Scientist: The target is a NIPSNAP domain-containing protein from Actinomycetes: MIYELREYTVIPGRMPELVKRFNEYTLRLFKKHDIDCVFCTLTAIGENSHNELIYVVRFESSADRDEKWTTFVADPEWVEALELSEKAAGGPLVSSIRNRILSSAAFE

The starting design is a nanobody: QLQLVESGGGLVQAGGSMRLSCAASGTFNVILMGWHRQAPGKQRELVAKILGGSTSYDDSVKGRFTISRDNTKNTVYLQMNSLKVEDTAVYYCAALSDFGYAEYYWGQGTQVTVSS

How does it sit on the target?

Colleague: The structures and binding changes here all come from a computational model, with nothing measured in the lab. Numbering runs sequentially along each chain, without an antibody scheme.

The binder's CDR3 loop supplies most of the interface, reaching the target's strand residues R6 and I97 and helical residues including R21, W78 and L82. CDR1 rests on target V73, A74 and V79, while K49 in CDR2 forms a salt bridge with target E83. The framework touches a target loop at G90 and P92.

Scientist: What happens with L32D/D98G/G100S in the binder?

Colleague: L32 in CDR1 lies against target V79. In CDR3, D98 meets target T70, and the G100 backbone hydrogen-bonds to target R6. The combination is predicted to be very harmful, and the model cannot place the variant reliably. Putting a charge against valine may be costly, but the effects cannot be separated. The starting design remains the current lead.

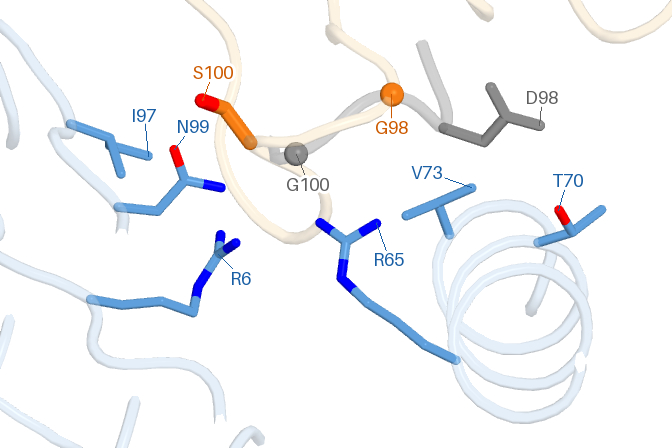
Binder edits G100S/D98G near target R6, R65 and T70, with old side chains gray, new ones orange and target residues blue. The close-ups each come from a single predicted structure, whose polar contacts are dashed; the description keeps to bonds found in a majority of the models.

Scientist: And Y104L?

Colleague: Y104, in CDR3, lies across target L82 and E83 and hydrogen-bonds to the latter. Leucine is predicted to weaken binding and is dropped. Its contacts are uncertain, but a branched side chain may cover this helix less well than a flat aromatic ring.

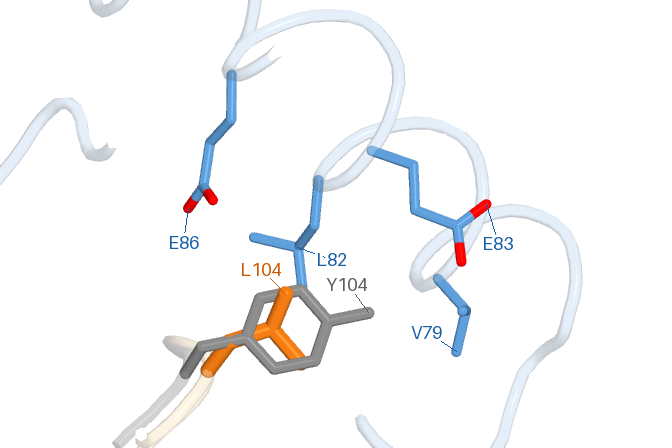
Binder edit Y104L beside target V79, L82, E83 and E86.

Scientist: What about Y101R?

Colleague: This CDR3 tyrosine rests on target I97 and hydrogen-bonds to its backbone. The variant is a far poorer predicted binder, with no dependable pose, and is set aside. The starting design may rely on those strand contacts, and arginine also brings positive charge toward target R6.

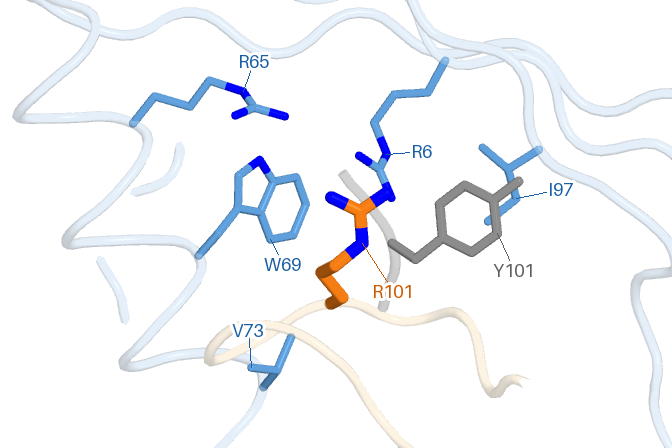
Binder edit Y101R, overlaid on the earlier design's pose, with target R6, R65 and I97.

Scientist: How does I31T/L96I/Y101S fare?

Colleague: I31 in CDR1 touches target V73 and A74, L96 in CDR3 touches target L82, and Y101 meets target I97. These edits are expected to hurt badly and are discarded. No trustworthy structure emerges. Two large side chains become small and polar, plausibly costing hydrophobic contact, though no single edit can be blamed.

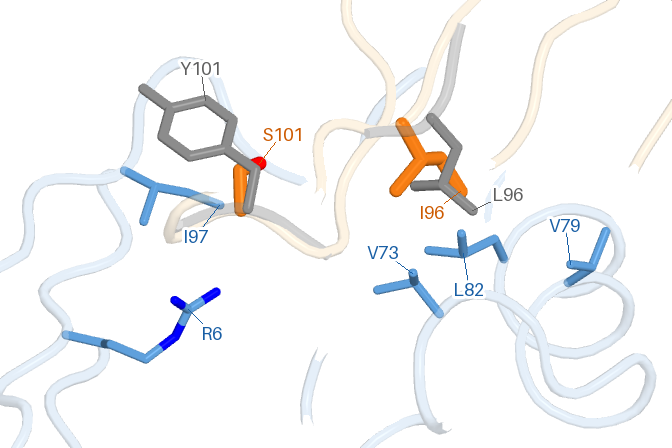
Binder edits Y101S/L96I with target R6, L82 and I97.

Scientist: And L96I/G100Y/Y101M?

Colleague: The original CDR3 residues contact target L82, R6 and I97, respectively. This variant is less likely to bind, by the model, so the current lead stands. Its placement is unresolved. A bulky ring in place of glycine could distort the loop, but either companion edit might contribute.

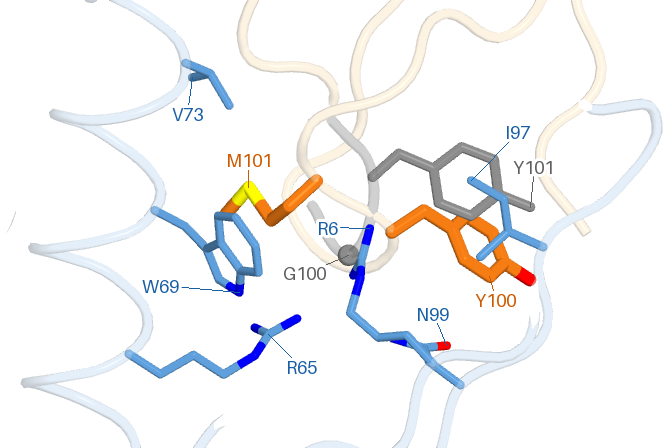
Binder edits Y101M/G100Y near target R6, R65, W69 and I97.

Scientist: What does G100Q do alone?

Colleague: It replaces the glycine whose backbone bonds to target R6. The edit is predicted to be harmful and is left out. There is no reliable pose to inspect, but glycine can adopt backbone angles and fit spaces that other residues cannot, and this loop may need that.

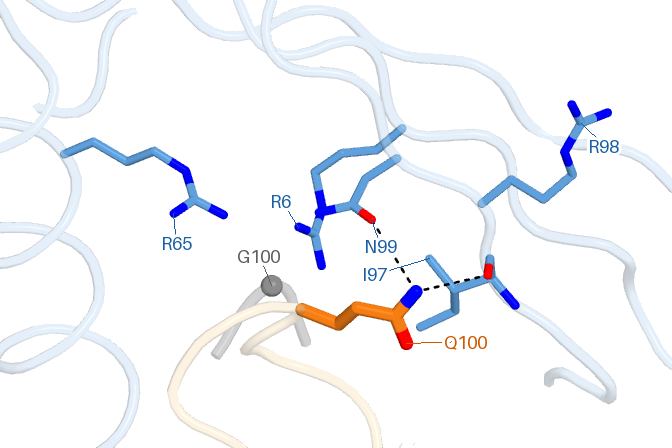
Binder edit G100Q with target R6, R65, I97 and N99.

Scientist: What about Y104D?

Colleague: This removes the ring lying on target L82 and E83. It is predicted to weaken binding greatly, so tyrosine stays. The new contacts are unclear, but aspartate probably both loses the ring's coverage and repels target E83 and E86, which would explain why it fares worse than leucine.

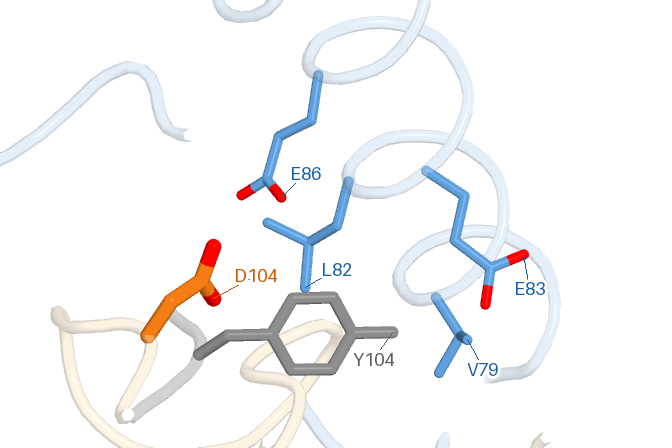
Binder edit Y104D, overlaid on the earlier design's pose, beside target L82, E83 and E86.

Scientist: And E103D?

Colleague: E103 in CDR3 forms a salt bridge with target R21 and touches target I97, while sitting near the like-charged target E86. Shortening it is expected to hurt, and glutamate is retained. The model settles on no firm arrangement. Since the charge is unchanged, the likely problem is reaching that arginine.

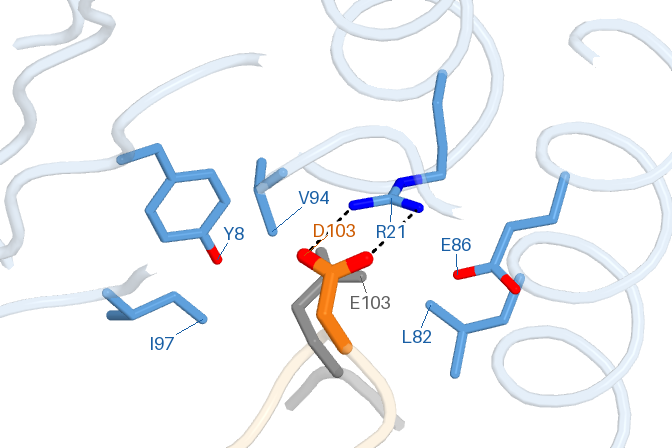
Binder edit E103D among target R21, E86, V94 and I97.

Scientist: What happens with F99S?

Colleague: F99 is in CDR3 but has no consistent target contact. Serine is predicted to be helpful, and this variant becomes the current lead. S99 only grazes target R65, and binder A102 loses contact with target F72, so the contacts do not explain the gain. Shedding an unused ring may let the loop settle more easily.

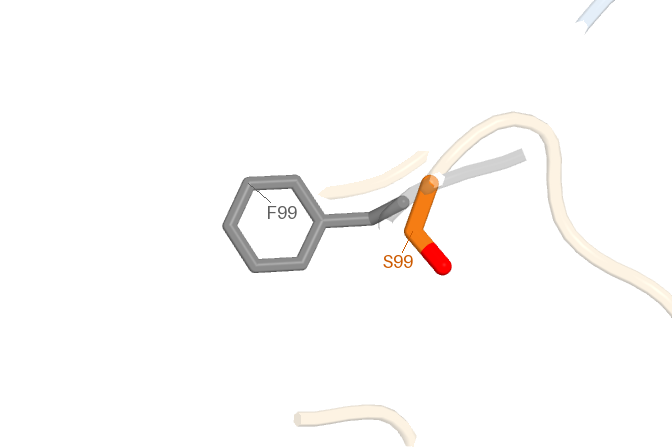
Binder edit F99S, with no target residue near enough to draw.

Scientist: How about G52R/Y101R/Y104F?

Colleague: G52 in CDR2 has no regular partner. In the current lead, Y101 touches target I97 and bonds through its backbone to target R6, while Y104 covers target L82 and E83, hydrogen-bonding to the latter. The variant is a better predicted binder, and all three edits carry forward.

R52 now reaches target A74. R101 keeps the backbone bond but leaves target I97, and F104 keeps the ring contacts without the hydrogen bond. Binder L51, A102 and E103 pick up target A74, F72 and V94, respectively, while the framework lets go of target G90 and P92. Y101R alone was expected to hurt the starting design badly, so its effect seems to depend on the surrounding sequence. This trial cannot credit any one edit.

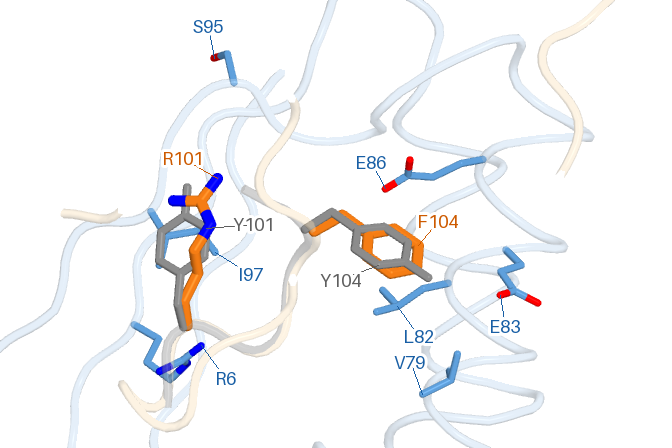
Binder edits Y104F/Y101R with target R6, L82, E83 and I97.

Scientist: And S56T?

Colleague: S56, in CDR2, makes no lasting contact with the target. Threonine is predicted to strengthen binding and joins the current lead. It makes no lasting contact either, and binder E103 slips off target V94, leaving the improvement unexplained by the interface.

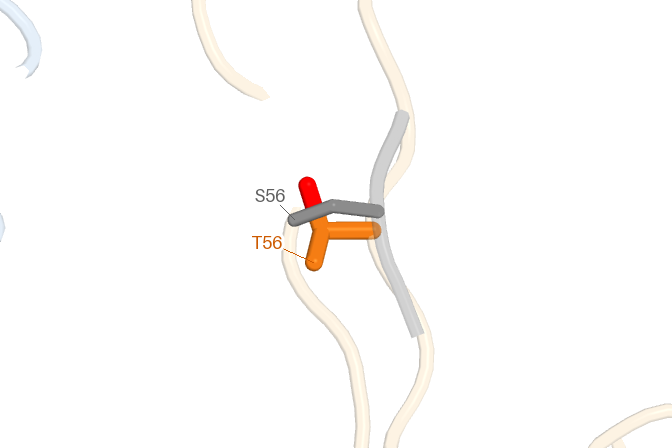
Binder edit S56T, with no target residue within drawing range.

Scientist: What does R52M do?

Colleague: R52 leans on target A74. With methionine, the design is much less likely to bind, by the model, so arginine stays. The variant cannot be positioned with confidence. One alanine contact hardly explains so large a loss, and arginine's charge or its preference for a watery edge may matter.

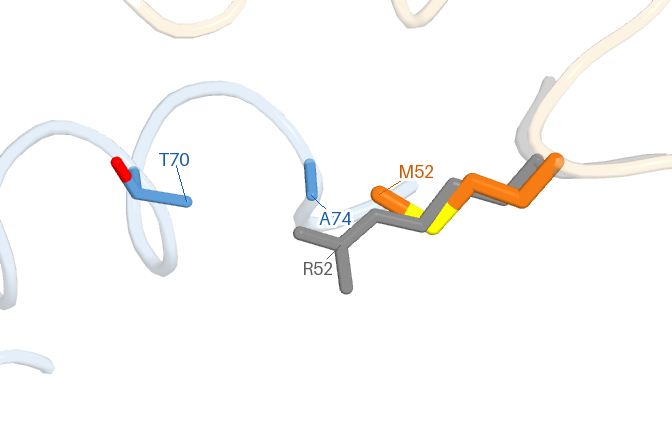
Binder edit R52M, overlaid on the earlier design's pose, near target T70 and A74.

Scientist: What about S97E/S99L?

Colleague: These CDR3 serines just brush target V73 and R65, respectively. The pair is predicted to be harmless but brings no gain and is not kept. E97 still only skims target V73, while L99 rests on target D66. Binder E103 regains target V94 as binder A102 loses target F72, so the changes may offset one another.

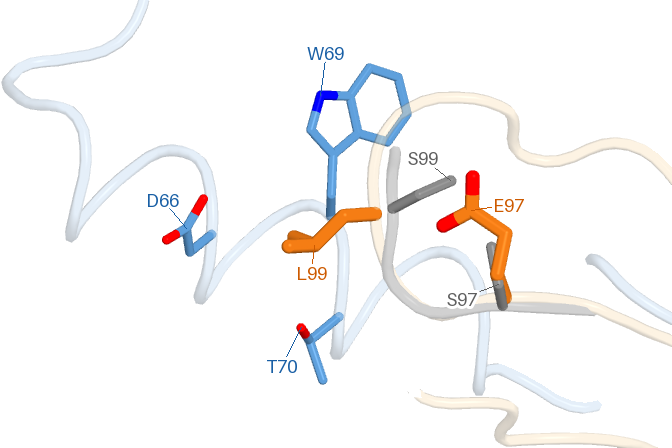
Binder edits S99L/S97E with target D66, W69 and T70.

Scientist: And D98T?

Colleague: In the current lead, D98 makes only glancing contact with target T70. Predicted binding is essentially unchanged, and aspartate remains. Threonine touches the same residue just as lightly, and binder A102 loses contact with target W69. The negative charge seems dispensable here.

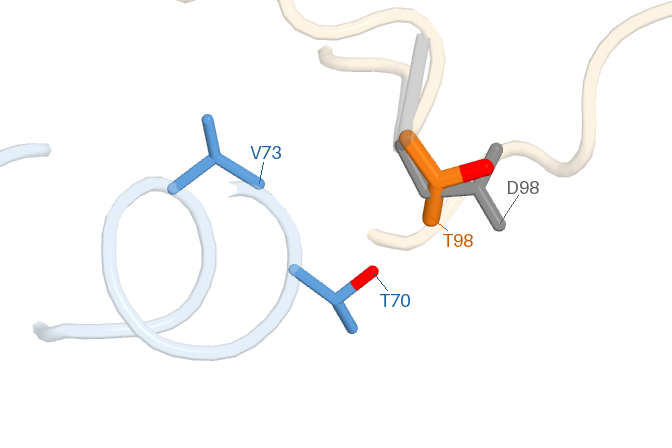
Binder edit D98T beside target T70 and V73.

Scientist: How does I31V/S97D fare?

Colleague: I31 now rests on target A74, and S97 brushes target V73. Together the edits are expected to help, and both enter the current lead. V31 meets both target V73 and A74, while D97 stays marginal. Binder D98 settles onto target T70, and the binder's S99 backbone hydrogen-bonds to target R65. The loops may seat more closely, though either edit could be responsible.

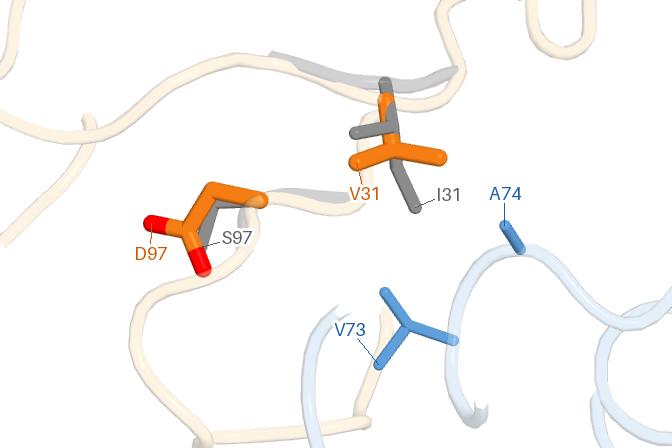
Binder edits I31V/S97D near target V73 and A74.

Scientist: And F104Y?

Colleague: F104 covers target L82 and E83. Restoring tyrosine gives a poorer predicted binder, so phenylalanine stays. Y104 keeps those contacts and recovers its hydrogen bond to target E83, but framework W106 loses one to target E86. The hydroxyl may shift the fit or cost more to strip of water than its bond repays. This trial isolates a preference for phenylalanine in this background.

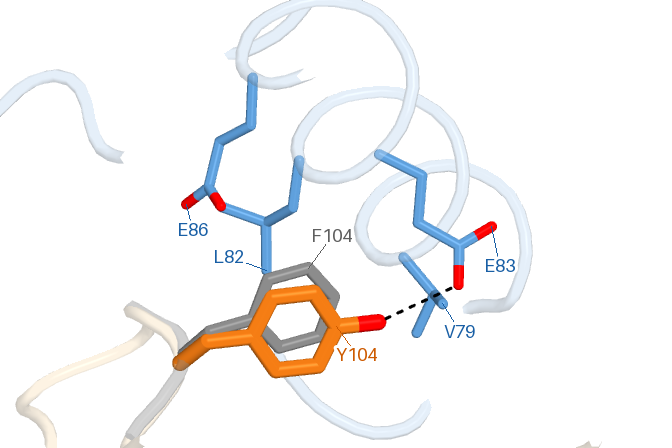
Binder edit F104Y beside target V79, L82, E83 and E86.

Scientist: Which design comes out best overall?

Colleague: The one carrying I31V/G52R/S56T/S97D/F99S/Y101R/Y104F, a far better predicted binder than the start, with a confidently modelled interface: QLQLVESGGGLVQAGGSMRLSCAASGTFNVVLMGWHRQAPGKQRELVAKILRGSTTYDDSVKGRFTISRDNTKNTVYLQMNSLKVEDTAVYYCAALDDSGRAEFYWGQGTQVTVSS

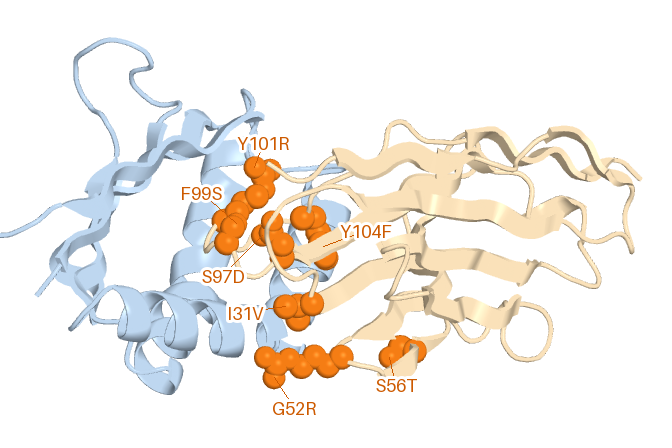
The whole final complex, with the target pale blue, the binder pale orange and side chains that differ from the start as orange spheres.

Scientist: So what does this target want from a binder?

Colleague: The predictions favor nonpolar coverage of its helices. Binder V31, L32 and L51 cover the patch formed by target V73, A74, P76 and V79. The binder's small A102 fits against target W69, F72 and W78, and binder L96 and F104 meet target L82. An aromatic ring is favored at binder position 104, preferably without a hydroxyl.

Polar contacts accompany this packing. Binder K49 pairs with target E83, and binder E103 appears to need glutamate's length to pair with target R21. The CDR3 backbone bonds to target R6, R65 and W78, with glycine favored at binder position 100. Framework Q43 and W106 add hydrogen bonds to the target's K87 backbone and E86. Several of these positions were never varied, so their roles rest on modelled contacts alone.

Within the binder, the predictions favor arginine over methionine at 52 and serine over phenylalanine at 99. Positions 97 to 99 accept some variety, whereas arginine at 101 is tolerated only alongside other edits. They argue against leucine or aspartate at 104, added bulk at 100 and a shorter acid at 103.